Side-chain recognition between a minibinder and a DUF7668 domain

The starting design is an 88-residue minibinder that rests its first and fourth helices, with nearby loops, against a DUF7668 domain-containing protein from Micromonospora. All structures and binding outcomes here come from computation, not experiment.

Target sequence: MTAADLPARFRPVIEQVVERIAAGDFAGLARDYSRSGQDLGLWAREHPATFIPMPPEAWHHVDAYFLADHGVWKVDVDLWSQEEGRSDMTLQVKVWEEADAIKLTIDDLHTL

Starting design: QFTEQDEIKLRKLMFKLRKKVRSQLQPIPVSTVLETIKEMDFTNPDVISAVENIGGDKVTLIELKDRFKAILREYYYRKYLHYSRASQ

Structure prediction before any mutation:
């Protein structure tokens, strides 16, 4: 199960979340996409990097798992940084389609 | 079997190792990785075996990430397959 299995229509919303991470908008992301009281910026602040938007090659390092009983995709997206390229930081999201709208929740942002 | 607690420890391991280097591309001794696992009382045999099976005496964090991701992929496959069966 790889990024090749993830329908392409889910890519723009994921790319937008990563763009907001690169902009440092962790509070806004938590408000908009997180269902927990989790501090999304915690790991990033303790392990600072200059995150960038997803380069085209980033999709080769994305893992996607389809959860058939819920009709959602679990997607693990490696972040990329100016300093080191592909980062040890990973964004975990769920994406799905509901009433012709694309939905996303952020599960976590952490190392590994 | 790899558990949710092992997942948490694995992520903490990577975080601890990151603090030991200036870059995730910097090679570190495999022995340092094993010592850190021991210090954490992290005993999962798949994790230990993945580190012991490194074919040299040094490894980078990005290489470790790829190896540990293989373990996580197997864990997520079982977790989501099991969840699907439970909903039938």
């Amino acid at each position: 199960m790889t990024a090749a299995d993830l329908p392409a229509r889910f890519r723009p919303v994921i790319e937008q979340v990563v763009e907001r991470i690169a902009a440092g908008d962790f509070a806004g992301l938590a408000r908009d996409y997180s269902r927990s009281g989790q501090d999304l910026g915690l790991w990033a602040r303790e392990h600072p990097a200059t995150f960038i938007p997803m380069p085209p090659e980033a999709w080769h390092h994305v893992d996607a798992y389809f959860l058939a009983d819920h009709g959602v995709w679990k997607v693990d997206v490696d972040l990329w940084s100016q300093e080191e390229g592909r980062s040890d930081m990973t964004l975990q999201v769920k994406v799905w389609e509901e009433a012709d709208a694309i939905k996303l929740t952020i599960d976590d942002l952490h190392t590994l | 079997q790899f558990t949710e607690q092992d997942e948490i420890k694995l992520r903490k391991l990577m975080f601890k190792l990151r603090k030991k280097v200036r870059s995730q591309l910097q090679p570190i001794p495999v022995s340092t990785v094993l010592e850190t696992i021991k210090e954490m009382d992290f005993t999962n045999p798949d994790v230990i075996s993945a580190v012991e099976n490194i074919g040299g005496d040094k490894v980078t964090l990005i290489e470790l990430k790829d190896r540990f991701k293989a373990i996580l992929r197997e864990y997520y496959y079982r977790k989501y397959l099991h969840y699907s069966r439970a909903s039938q």

Binder Leu10, Met14, Phe68 and Leu72 gather around target Leu112. Around this hydrophobic center, basic binder side chains pair with target Asp63, Asp78, Glu84 and Asp108. Each variant mutates the best design so far, initially the starting design.

The first variant is p.Lys65Gln + p.Asp66Arg + p.Tyr76Asp. Binder Lys65 and Asp66 form salt bridges with target Asp78 and Arg86, respectively, while Tyr76 lies against target Tyr65 and Lys74. Computed against the start, the outcome is strongly negative for binding. No reliable pose emerges, but lost charge pairs and repulsion from target Arg86 are plausible causes.

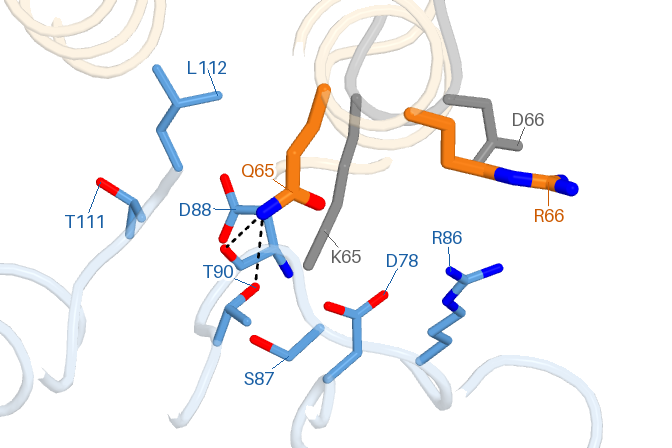
Mutations p.Lys65Gln + p.Asp66Arg, with old side chains gray, new ones orange, and target residues, including Asp78 and Arg86, blue. Only one of the repeated predictions is pictured each time, with dashes for its possible hydrogen bonds; some don't hold up in repeat predictions, and the text doesn't count them.

In p.Lys69Asn + p.Tyr77Gln + p.Tyr80Leu, the original Lys69 bridges target Asp63 and Asp78, Tyr77 has no stable partner, and Tyr80 meets target Leu67 and Lys74. The predicted effect on binding is unfavorable. Asn69 and Gln77 only graze the target, and Leu80 touches target Tyr65. Removing a positive charge between two carboxylates probably contributes.

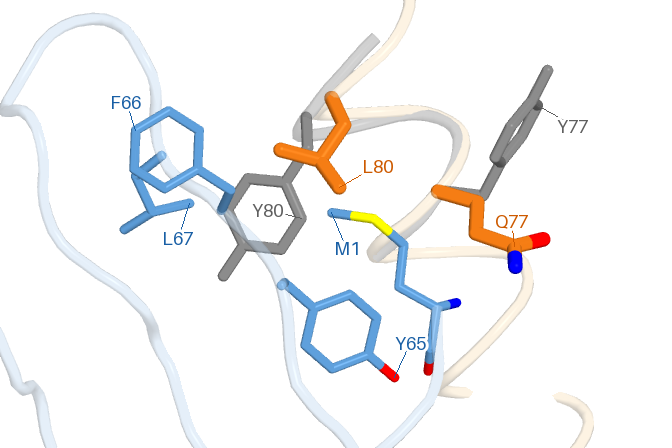
Mutations p.Tyr80Leu + p.Tyr77Gln near target Met1, Tyr65 and Leu67, with the old binder superposed on the new pose.

Variant p.Ile62Glu + p.Tyr76Glu + p.Tyr83Gly replaces side chains resting on target Arg86, on target Tyr65 and Lys74, and on target Asp69 and His70, respectively. With these mutations, the binder is expected to track the start closely. Glu76 keeps a hydrogen bond to target Gln92 while the other two positions disengage, suggesting that the lost packing matters little.

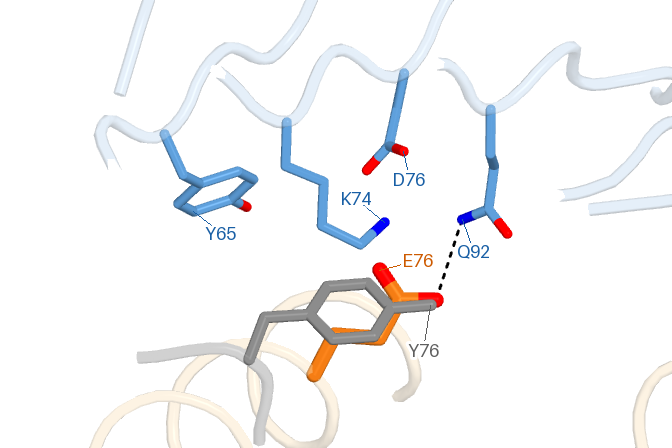
Mutation p.Tyr76Glu beside target Tyr65, Lys74 and Gln92.

Mutation p.Arg73Gln replaces an arginine paired with target Asp63. The model indicates impaired binding. Gln73 still touches that aspartate and hydrogen-bonds to it, so a neutral donor appears to be a poor substitute for a charge here.

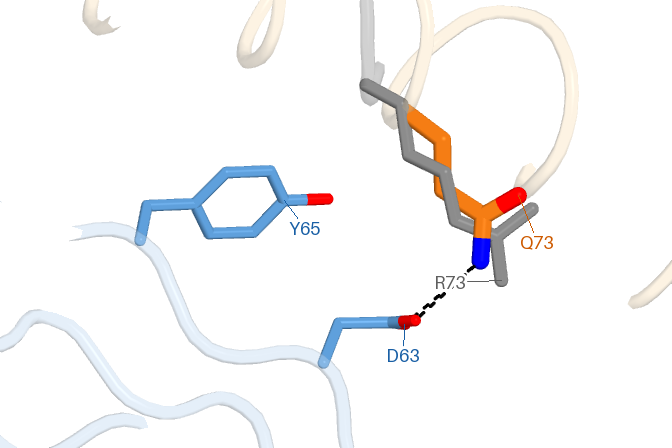
Mutation p.Arg73Gln beside target Asp63 and Tyr65.

Variant p.Lys65Arg + p.Phe68Ala + p.Tyr80Ile alters the lysine held by target Asp78 and Thr90, a ring on target Leu112, and the tyrosine on target Leu67 and Lys74. The computed comparison with the start is negative for binding. Arg65 keeps the salt bridge but loses target Thr90, and Ile80 shifts to target Met1 and Tyr65. Ala68 still reaches target Leu112, though its smaller surface may account for part of the loss.

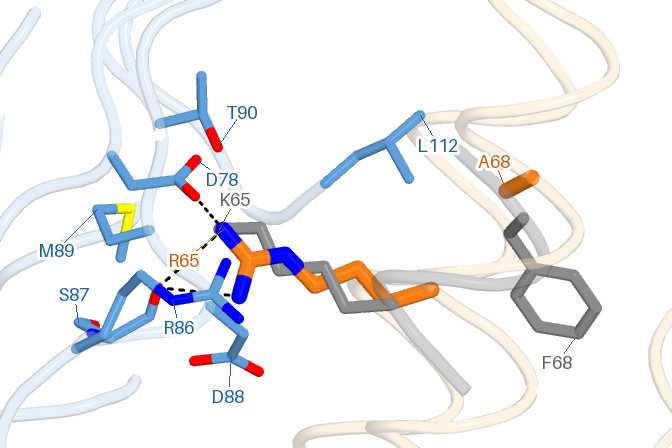
Mutations p.Lys65Arg + p.Phe68Ala near target Asp78, Thr90 and Leu112.

In p.Leu10Phe + p.Arg18Met + p.Phe68Val, the original Leu10 and Phe68 flank target Leu112, and Arg18 pairs with target Glu84. The prediction for binding is strongly unfavorable. The binder cannot be placed with confidence, so disturbed hydrophobic packing cannot be separated from the loss of arginine.

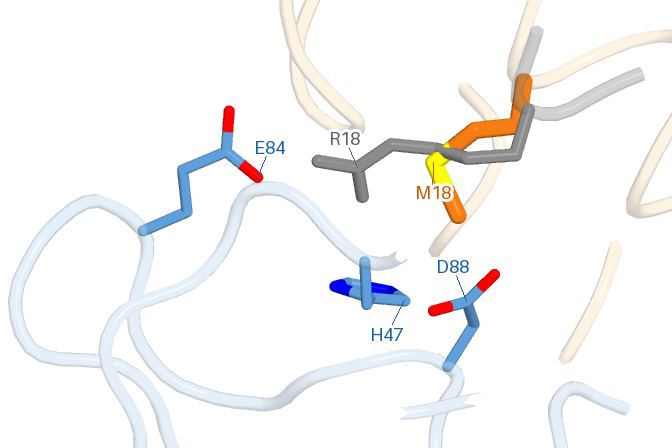
Mutation p.Arg18Met near target His47, Glu84 and Asp88.

Variant p.Leu10Phe + p.Arg18Val + p.Tyr76Phe again alters partners of target Leu112 and Glu84, along with the tyrosine bonded to target Gln92. This binder is expected to fall far short of the start, and its pose is uncertain too. The shared features, a bulkier residue 10 and the removal of Arg18, are both suspects.

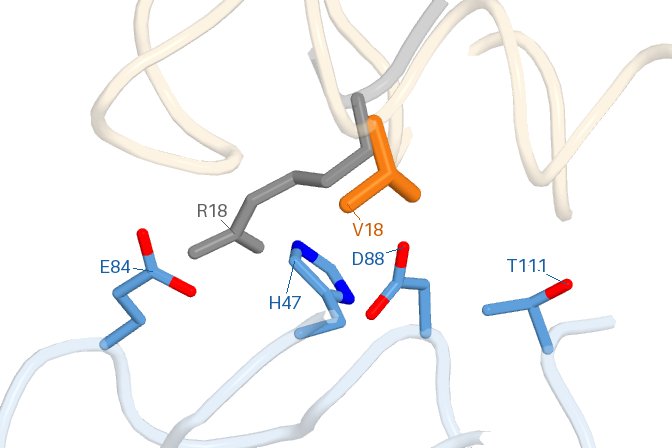
Mutation p.Arg18Val, superposed on the earlier design's pose, near target His47, Glu84 and Asp88.

Variant p.Met14His + p.Arg18Tyr + p.Lys65Tyr replaces a contact with target Leu112 and the salt bridges to target Glu84 and Asp78. Modelled binding is essentially unaltered. His14 hydrogen-bonds to target Asp88, Tyr18 leans on target His47, and Tyr65 hydrogen-bonds to target Asp78 while covering target Leu112. These contacts may offset the lost charges. The start remains the best design so far.

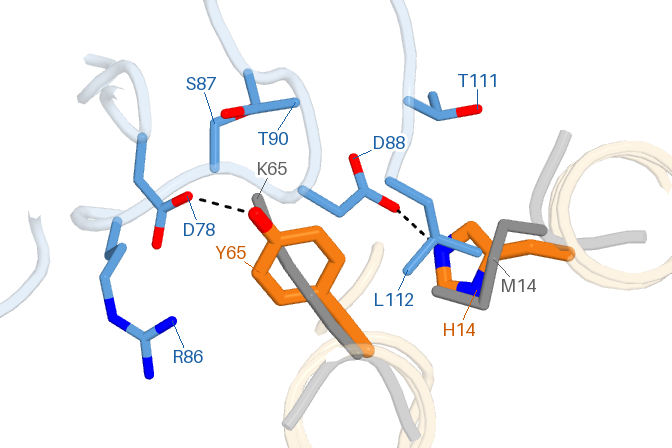
Mutations p.Lys65Tyr + p.Met14His near target Asp78, Asp88 and Leu112.

Mutation p.Gln24Thr shortens a loop residue that touches target Glu84 and Ser87 and bonds to the backbone of target Arg86 and Asp88. Computed against the start, it is positive for binding and is carried forward. Thr24 retains a backbone hydrogen bond to target Glu84 and sits against target Asp88, while binder Lys65 and Lys69 gain bonds to the target backbone. The compact side chain may let the surfaces settle together.

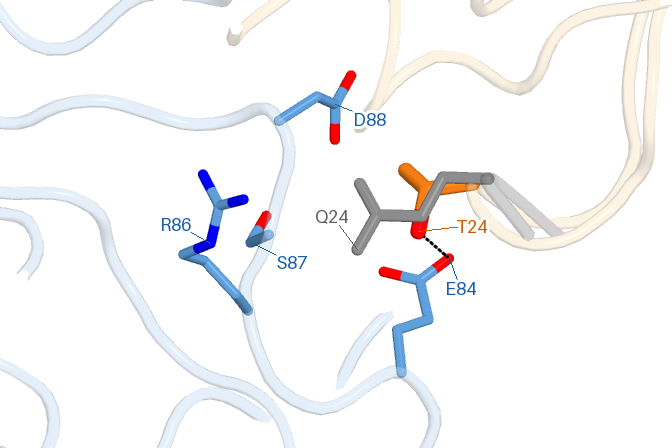
Mutation p.Gln24Thr beside target Glu84, Arg86, Ser87 and Asp88.

Mutation p.Arg18Asn removes an arginine that now lies along target His47 and Pro48 while pairing with target Glu84. Its predicted effect on binding is unfavorable. Asn18 hydrogen-bonds to target His47 and Asp88, but apparently offers neither the charge of arginine nor the packing surface of tyrosine.

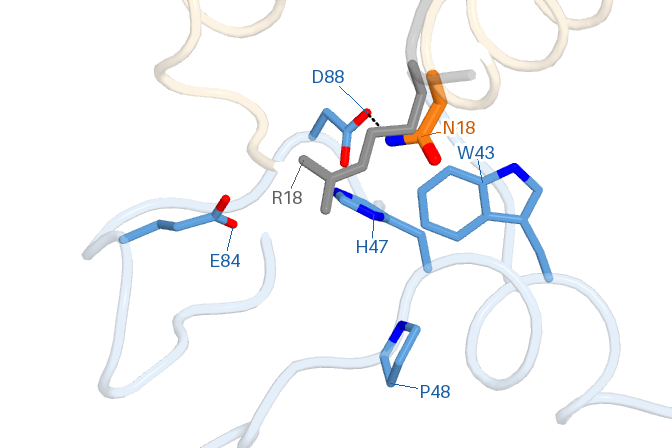
Mutation p.Arg18Asn near target His47, Pro48, Glu84 and Asp88.

In p.Arg18Ile + p.Arg22Trp + p.Thr24Asp, the outgoing Arg18 and Thr24 both engage target Glu84, whereas Arg22 has no lasting contact. With this set, the binder is expected to trail the best design so far by a wide margin. There is no dependable pose, but removing positive charge and adding a carboxylate near target Glu84 and Asp88 could cause repulsion.

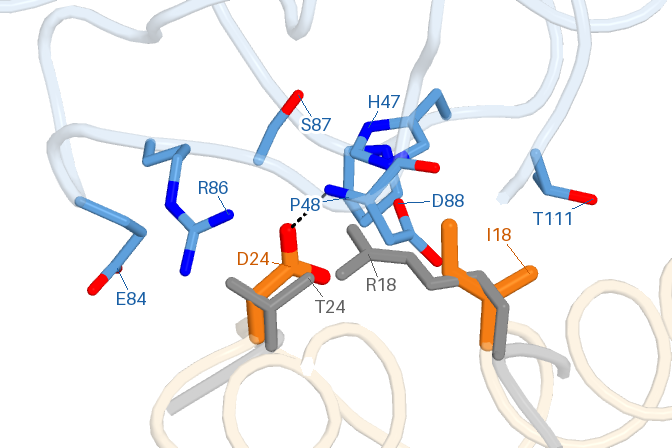
Mutations p.Thr24Asp + p.Arg18Ile near target His47, Glu84 and Asp88.

Mutation p.Tyr80Ile replaces a ring lying across target Tyr65, Leu67 and Lys74. The model shows about the same binding, and Tyr80 stays. Ile80 keeps the first two contacts, suggesting that a branched aliphatic group can serve on this patch.

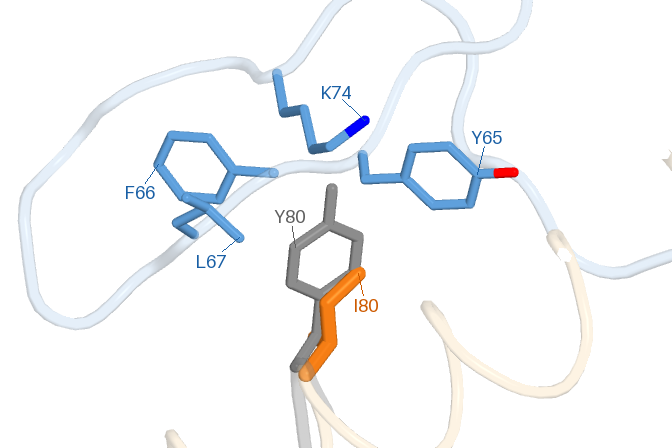
Mutation p.Tyr80Ile beside target Tyr65, Leu67 and Lys74.

Variant p.Phe15Tyr + p.Tyr76Lys + p.Tyr83Val changes rings resting on target Trp43, on target Tyr65 and Lys74, and on target His70, respectively. Against the best design so far, the computed outcome is positive for binding, and all three are kept. Tyr15 stays on target Trp43 and adds a hydrogen bond to target Glu46, binder Lys76 forms a salt bridge with target Asp76, and Val83 touches target Asp69. Either new polar pairing could explain the gain.

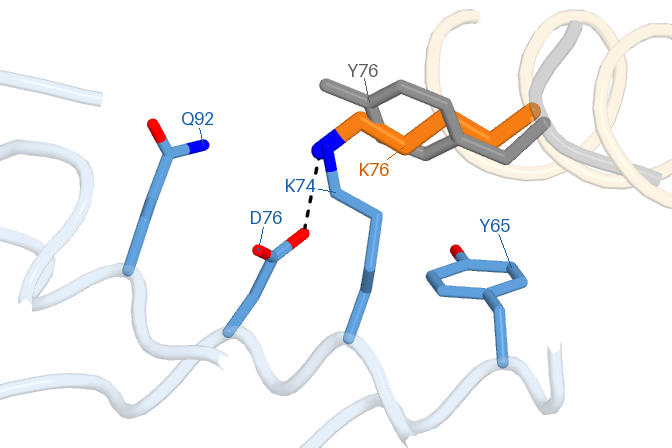
Mutation p.Tyr76Lys near target Tyr65, Lys74 and Asp76.

Next comes p.Arg11Ile + p.Met14Val + p.Tyr77Pro. Binder Arg11 bonds to target Gln92 and Asp108 while lying on target His110 and Leu112, Met14 touches target Leu112, and Tyr77 now meets target Tyr65. This variant is predicted to outbind the best design so far, and replaces it. Ile11 contacts target Trp43, His110 and Leu112, Val14 contacts target Thr111 and Leu112, and Pro77 stays on target Tyr65. Broader nonpolar packing may outweigh the lost salt bridge, although no single mutation can be credited.

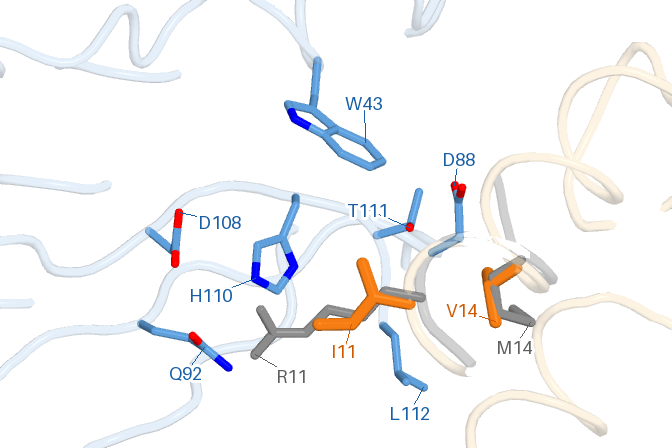
Mutations p.Arg11Ile + p.Met14Val near target Trp43, His110, Thr111 and Leu112.

Variant p.Ile11Glu + p.Lys19Arg + p.Lys69Gln alters that isoleucine, a lysine paired with target Glu46, and the lysine between target Asp63 and Asp78. The binding prediction is strongly unfavorable. Glu11 loses target Trp43 and Leu112, Arg19 scarcely reaches target Glu46, and Gln69 has only a hydrogen bond to target Asp78. Lost packing and lost charge pairing probably compound each other.

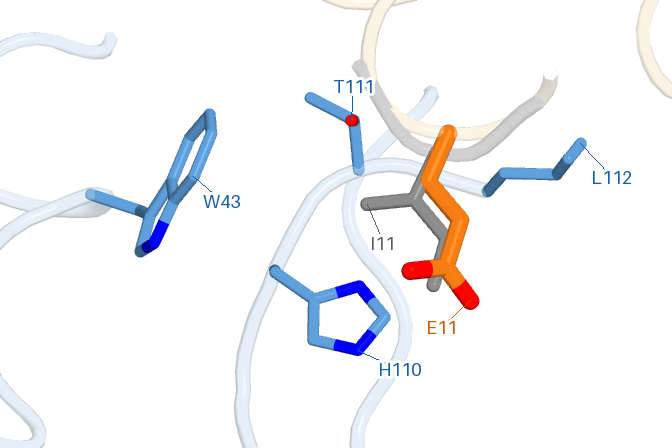
Mutation p.Ile11Glu near target Trp43, His110 and Leu112.

In p.Val14Ser + p.Tyr15His + p.Leu72Met, the outgoing Val14 and Leu72 border target Leu112, and Tyr15 engages target Trp43, Glu46 and Thr111. Modelled binding is impaired. His15 gains hydrogen bonds to target Thr111 but loses target Glu46, while Ser14 and Met72 make only glancing contacts. Poorer enclosure of target Leu112 is a likely contributor.

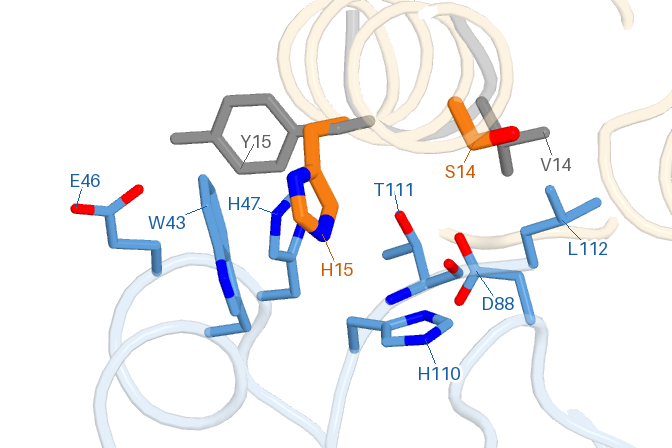
Mutations p.Tyr15His + p.Val14Ser near target Trp43, Glu46, Thr111 and Leu112.

Mutation p.Tyr80Phe removes the hydroxyl from the ring on target Tyr65, Leu67 and Lys74. Compared with the best design so far, the computed result is negative for binding. Phe80 keeps the same partners, and the tolerated isoleucine also lacks a hydroxyl, so the contacts leave this result unexplained.

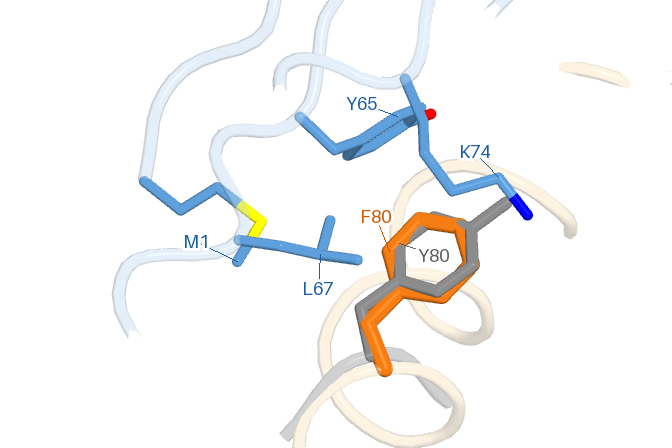
Mutation p.Tyr80Phe beside target Tyr65, Leu67 and Lys74.

The best design overall carries p.Arg11Ile + p.Met14Val + p.Phe15Tyr + p.Gln24Thr + p.Tyr76Lys + p.Tyr77Pro + p.Tyr83Val. It ranks far above the start in predicted binding, with a confidently modelled interface.

Final design: QFTEQDEIKLIKLVYKLRKKVRSTLQPIPVSTVLETIKEMDFTNPDVISAVENIGGDKVTLIELKDRFKAILREYKPRKYLHVSRASQ

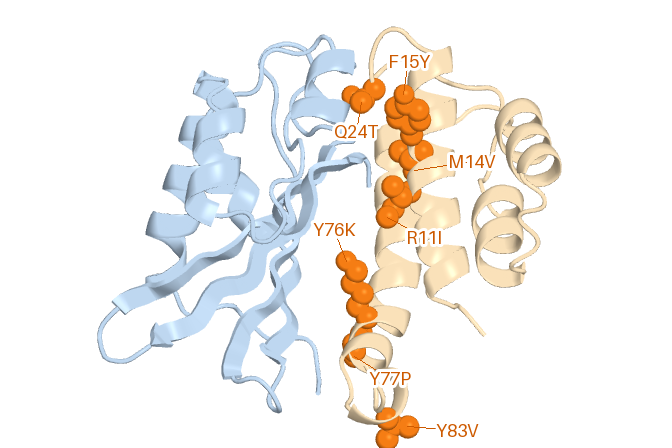
The final complex, with the target pale blue, the binder pale orange, and side chains that differ from the start as orange spheres.

The predictions favor a nonpolar collar around target Leu112, built from binder Leu10, Ile11, Val14, Phe68 and Leu72, with Tyr15 spanning target Trp43 and Glu46. Around it they favor long, basic side chains facing acids: Arg18 toward target Glu84 and Asp88, Lys19 toward target Glu46, Lys65, Lys69 and Arg73 toward the patch of target Asp63 and Asp78, and Lys76 toward target Asp76. Binder Asp66 complements target Arg86, a compact threonine suits position 24, and tyrosine or isoleucine serves at 80.

The predictions disfavor shorter neutral residues at binder positions 18 and 73, and phenylalanine at 80. Less directly, the combined variants argue against neutralizing Lys69, placing acids at 11 or 24, enlarging Leu10 or thinning the collar. Giving up a salt bridge appears most tolerable where the replacement brings packing of its own.